# A nanobody interface with a Streptomyces peptidoglycan binding-like domain

Target, a peptidoglycan binding-like domain-containing protein from Streptomyces (possibly a single domain of it): MKRSLAVTTATIGTLIVLASPAQAARGAEMLSYGDAGPGVRCVQQALNIAGSALTVDGQWGARTEDAVVSYQSRAGLQQDGVVGPQTGQYLYTVLFFHDRNQAAGCYPYLPTTT

Starting binder, a 120-residue nanobody: QVQLVETGGGLVQAGGSLRLSCAASGNIFSYLLLGWFRQAPGKQRELVAAINTDGDTLYADSVKGRFTISRDNTKGSVYLQMNSLKPEDTAVYYCAAFDIRPGEPGIYYWGRGTQVTVSS

The site was largely helical. In the starting model, the binder's CDR1 and CDR2 gathered around target F97, its CDR3 lay against target A50, Y71, R74 and A75, and its framework reached target R26, Q78, Q86, Q89, Y90 and T114. Numbering is sequential along each chain and follows no antibody scheme.

All structures and binding effects described here were computed, and none was measured. Each variant was built on the running best and compared with it. Edited residues always belong to the binder.

## The surface around target F97

The first variant combined D56->I and I100->V. D56, in CDR2, had rested against target F97, while I100, in CDR3, had no lasting contact. Predicted affinity was higher, and the variant became the running best. I56 touched target F96, F97 and R100, V100 remained free, and binder Y108 gained target Y90. The wider nonpolar contact may have helped, though neither edit was tested alone.

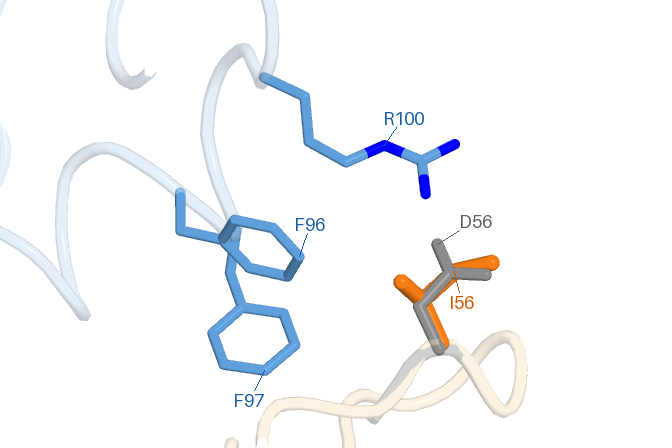
D56->I beside target F96, F97 and R100, with the old side chain gray, the new one orange and target residues blue. Each close-up shows one of several predicted models, with close polar atoms joined by dashes; the text goes by what most predictions agree on, which may be fewer bonds.

Next, I56->W replaced that isoleucine, and F98->I changed a CDR3 ring that lay on target V94. The pair was predicted to bind worse and was dropped. W56 kept only target R100, and I98 scarcely reached V94, suggesting that hydrophobicity without a matching shape was insufficient.

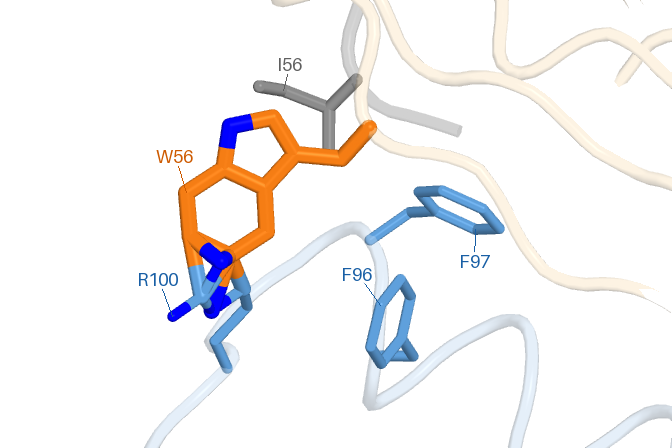
I56->W with target F96, F97 and R100.

A50->L enlarged a small CDR2 residue touching target F97, while F98->T removed the ring from target V94. Predicted affinity was much lower, and no reliable binding arrangement emerged. Leucine may have crowded F97, or threonine may have left V94 uncovered.

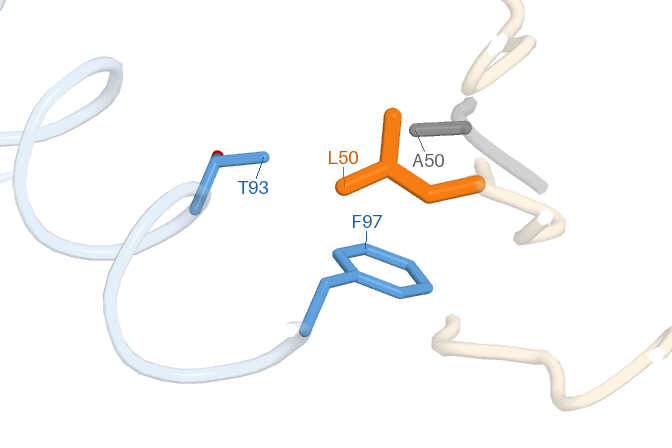
A50->L with target T93 and F97.

L33->I and L58->S altered two leucines: L33, in CDR1, met target F97, and L58, in CDR2, spanned target T93, F96 and F97. Together they were predicted to be very harmful, and the complex could not be modelled with confidence. Small, polar serine plausibly gave up a broad greasy contact, although the different branching of isoleucine could also have mattered.

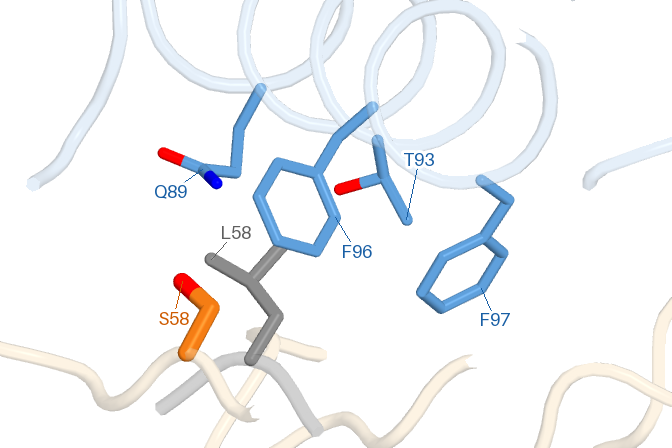
L58->S with target Q89, T93, F96 and F97.

## Binder position 52 in CDR2

N52->D was paired with Y108->N. N52 had leaned on target F97, while Y108, in CDR3, had hydrogen-bonded to target Y71 and packed against Y71, A75 and Y90. The variant was predicted to bind far worse. D52 still touched F97, but N108 held no stable contact. Losing the tyrosine was the visible cost, and a charge beside the F97 ring may have added to it.

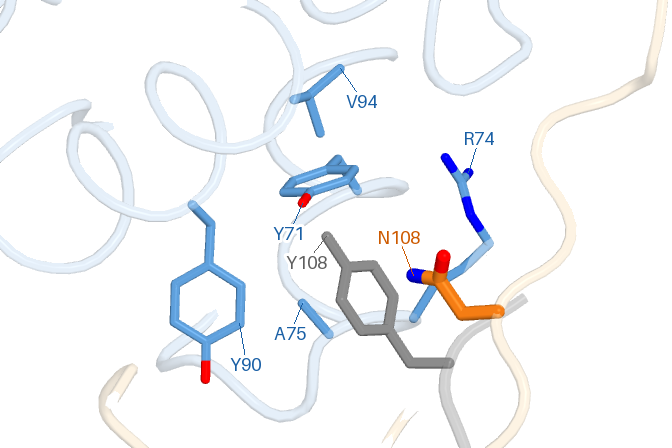
Y108->N with target Y71, R74, A75, Y90 and V94.

N52->F and F98->W enlarged the side chains facing target F97 and V94, respectively. Predicted affinity fell sharply, and the binder's placement became uncertain. Either ring may have been too large for its space.

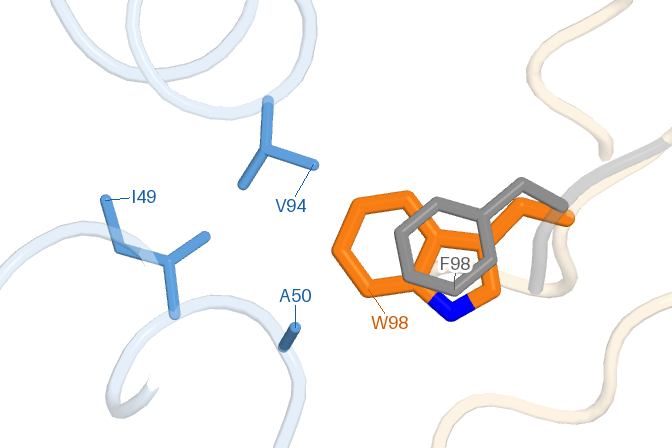
F98->W with target I49, A50 and V94, the variant laid onto the earlier design's pose.

I51->V trimmed a residue that only grazed target F97, and N52->I made its neighbour, also against F97, nonpolar. This too was predicted to be very harmful, with no dependable model of the complex. Asparagine often supports a loop through local hydrogen bonds, which isoleucine cannot make, but that explanation remained conjecture.

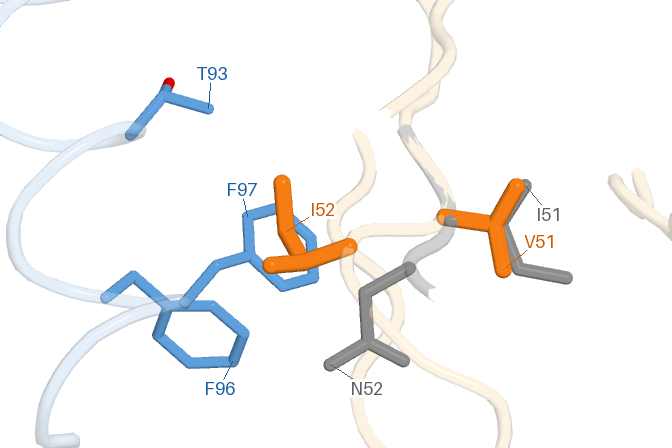
N52->I and I51->V with target T93, F96 and F97, the variant laid onto the earlier design's pose.

N52->M put a flexible chain at the same F97 contact, while I56->G removed the side chain touching target F96, F97 and R100. The variant was predicted to bind much worse and had no trustworthy pose. Glycine may have cost packing and loosened CDR2. All four replacements of N52 had fared badly, which implicated that position, although each came with another edit.

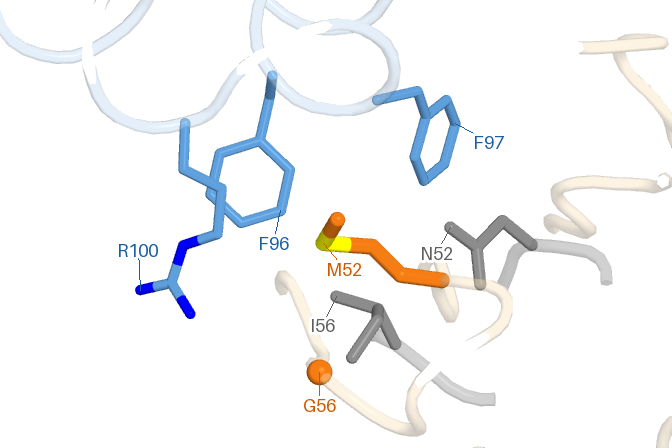
N52->M and I56->G with target F96, F97 and R100.

## CDR3 and the region around target R74

P105->E changed a proline whose backbone hydrogen-bonded to target R74, and Y108->H shrank the ring that met target Y71, A75 and Y90. Predicted affinity was lower. E105 merely brushed target A50, G51 and R74, forming no salt bridge. H108 retained A75 and bonded to the R74 backbone, which apparently did not make up for losing Y71 and Y90.

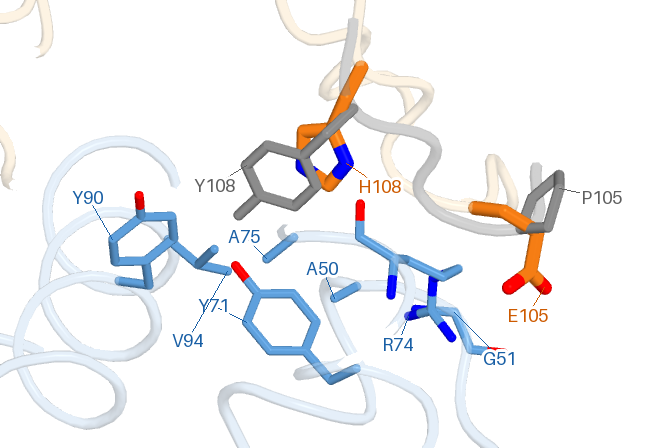
Y108->H and P105->E with target A50, G51, Y71, R74, A75, Y90 and V94.

E104->R reversed the charge of a residue that barely reached target G51, and P105->L replaced the proline bonded to target R74. The variant was predicted to bind better, and both edits were carried forward. L105 packed against target G51 and R74, binder V100 gained target I49, and R104 only skimmed target A50 and G51. The added packing may have helped, as might the altered charge of the loop.

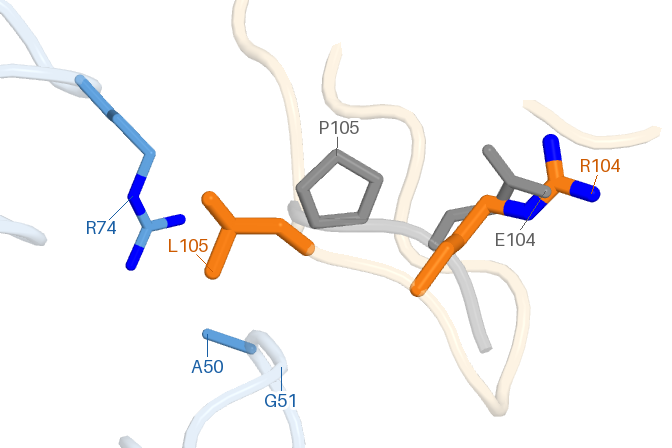
P105->L and E104->R with target A50, G51 and R74.

L33->F placed a ring where leucine had touched target F97, and Y108->W enlarged the tyrosine bonded to target Y71. Predicted affinity was far lower. F33 still met F97, and W108 kept target A75 and Y90 but lost Y71. Binder L47 gained target T114, while binder I56, L58 and V100 lost target F97, T93 and I49, respectively. The bulky indole may have shifted the binder as well as sacrificing the hydrogen bond.

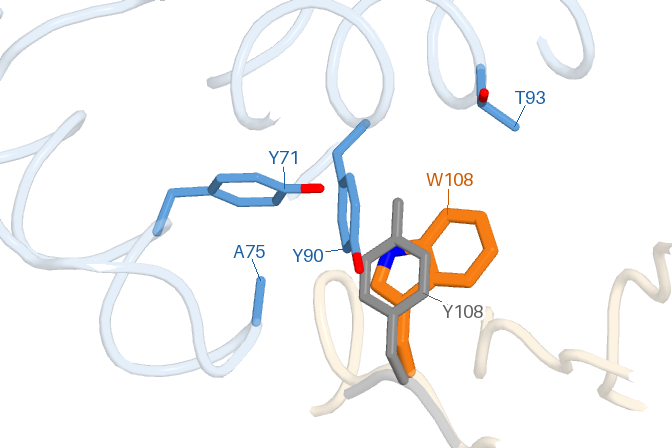
Y108->W with target Y71, A75, Y90 and T93, the old binder laid onto the new pose.

L105->Q made the residue on target G51 and R74 polar, and Y108->F removed the hydroxyl from the tyrosine bonded to target Y71. The combination was predicted to be very harmful. F108 packed against target Y71, R74, A75 and Y90 without the hydrogen bond, and Q105 hardly touched target A50. Binder F98 and V100 also lost target V94 and I49. A ring alone therefore seemed inadequate at 108, though glutamine may have shared the blame.

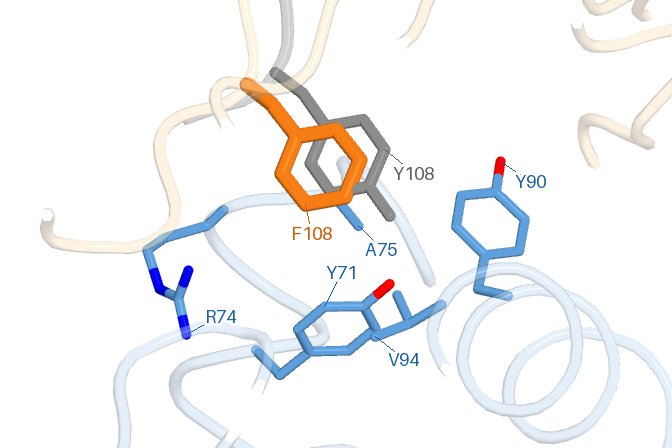
Y108->F with target Y71, R74, A75, Y90 and V94.

A50->G stripped the binder methyl group touching target F97, and L105->V shortened the leucine on target G51 and R74. The variant was predicted to bind far worse, with no convincing pose. Since both a larger and a smaller residue at binder position 50 had accompanied large losses, alanine may have fitted closely, but valine's contribution was unresolved.

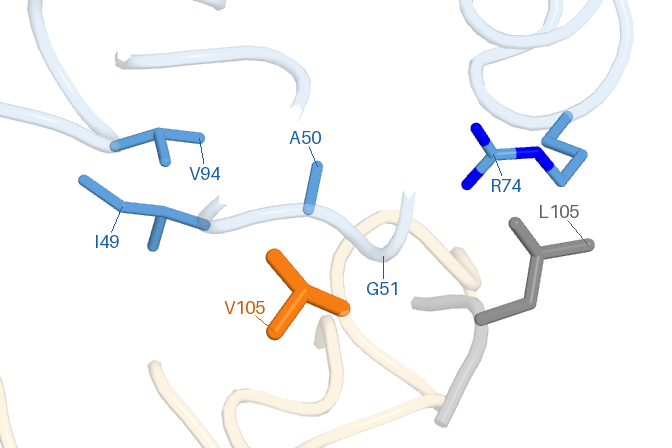
L105->V with target I49, A50, G51, R74 and V94, the variant laid onto the earlier design's pose.

D99->I replaced an aspartate with no persistent target contact, and L105->P restored proline where leucine had met target G51 and R74. Predicted affinity was higher, making this the running best. P105 rested on R74, while I99 stayed clear of the target. Binder L32 gained target V94 and F97, binder Q44 bonded to the target Q78 backbone, and binder V100 lost target I49. The edited residues' own contacts did not explain the gain, which may have reflected a reshaped loop.

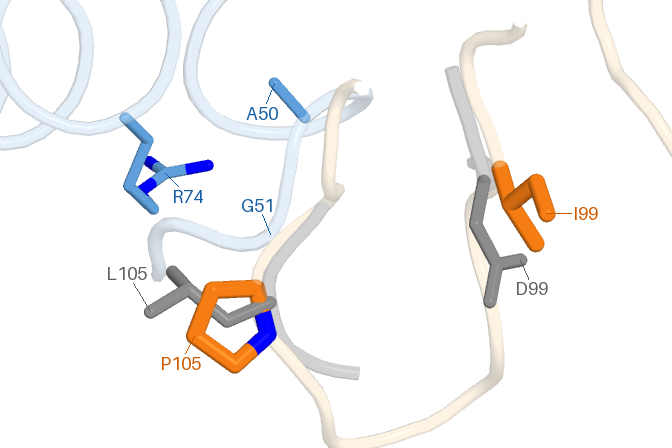
L105->P and D99->I with target A50, G51 and R74.

## Contacts across the three CDRs

L33->F was revisited at target F97, now with I56->D, which replaced an isoleucine then touching target F96 and R100. The pair was predicted to be helpful and was retained. F33 covered target T93 and F97, while D56 met F97 and formed a salt bridge with target R100. Position 56 thus seemed able to use either packing or charge, depending on its surroundings. The earlier loss with F33 now looked more likely to have come from Y108->W.

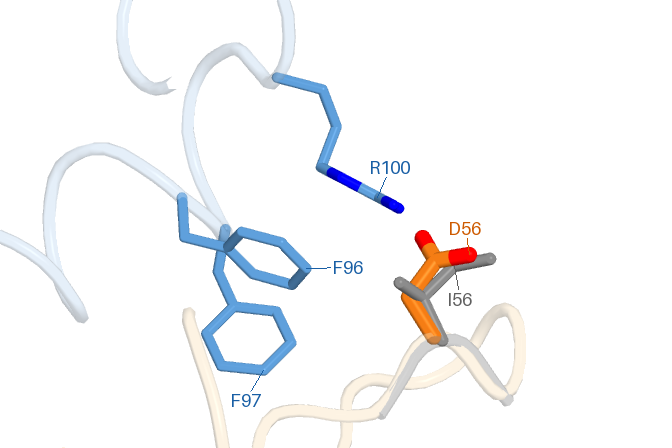
I56->D with target F96, F97 and R100.

V100->N changed a valine that grazed target I49, and Y108->N again removed the tyrosine from target Y71, A75 and Y90. Predicted affinity was lower, and the edits were discarded. N100 lay at the fringe of target I49 and H98, and N108 at that of target R74 and A75. Binder W110 gained target Y90, while binder Y59 lost its backbone bond to target T114. Asparagine was probably too short to replace the tyrosine.

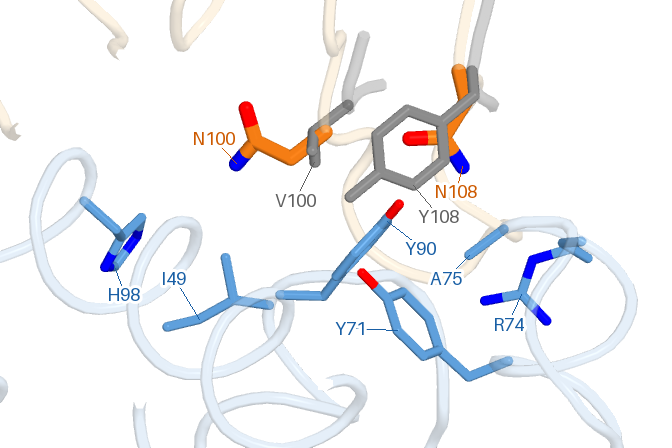
Y108->N and V100->N with target I49, Y71, R74, A75, Y90 and H98.

## What the target favors

The best design overall was the variant that introduced L33->F with I56->D. It was predicted to bind far better than the start, through a confidently modelled interface. Its net edits were L33->F, D99->I, I100->V and E104->R.

Its sequence was: QVQLVETGGGLVQAGGSLRLSCAASGNIFSYLFLGWFRQAPGKQRELVAAINTDGDTLYADSVKGRFTISRDNTKGSVYLQMNSLKPEDTAVYYCAAFIVRPGRPGIYYWGRGTQVTVSS

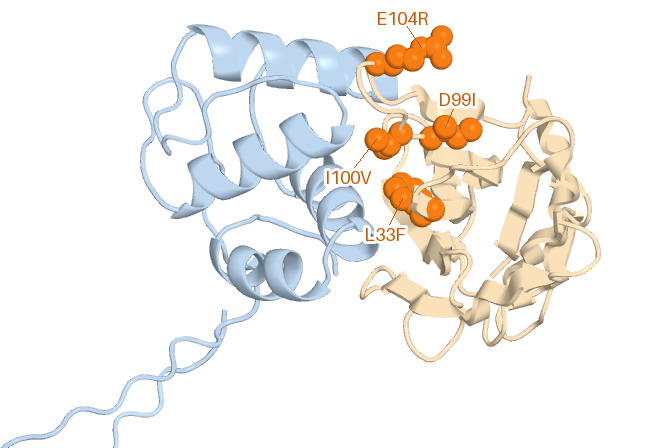
The whole final complex, with the target pale blue, the binder pale orange and side chains differing from the start as orange spheres.

The predictions favored a close, mostly nonpolar enclosure of target F97 by binder L32, F33, A50, N52 and L58, with D56 reaching target R100. In CDR3, they favored phenylalanine at 98 against target A50 and V94, and proline or leucine at 105 against target R74. Tyrosine at 108 supplied both a ring for target A75 and Y90 and a hydrogen bond to Y71. Unedited contacts completed the interface, including binder F37 on target Y90, binder Q44 on target Q78 and a salt bridge from binder D61 to target R26.

Although edits were always paired, the predictions argued against resizing binder A50, replacing N52, F98 or Y108, shrinking L58 to serine, placing tryptophan or glycine at 56, or putting a polar side chain at 105.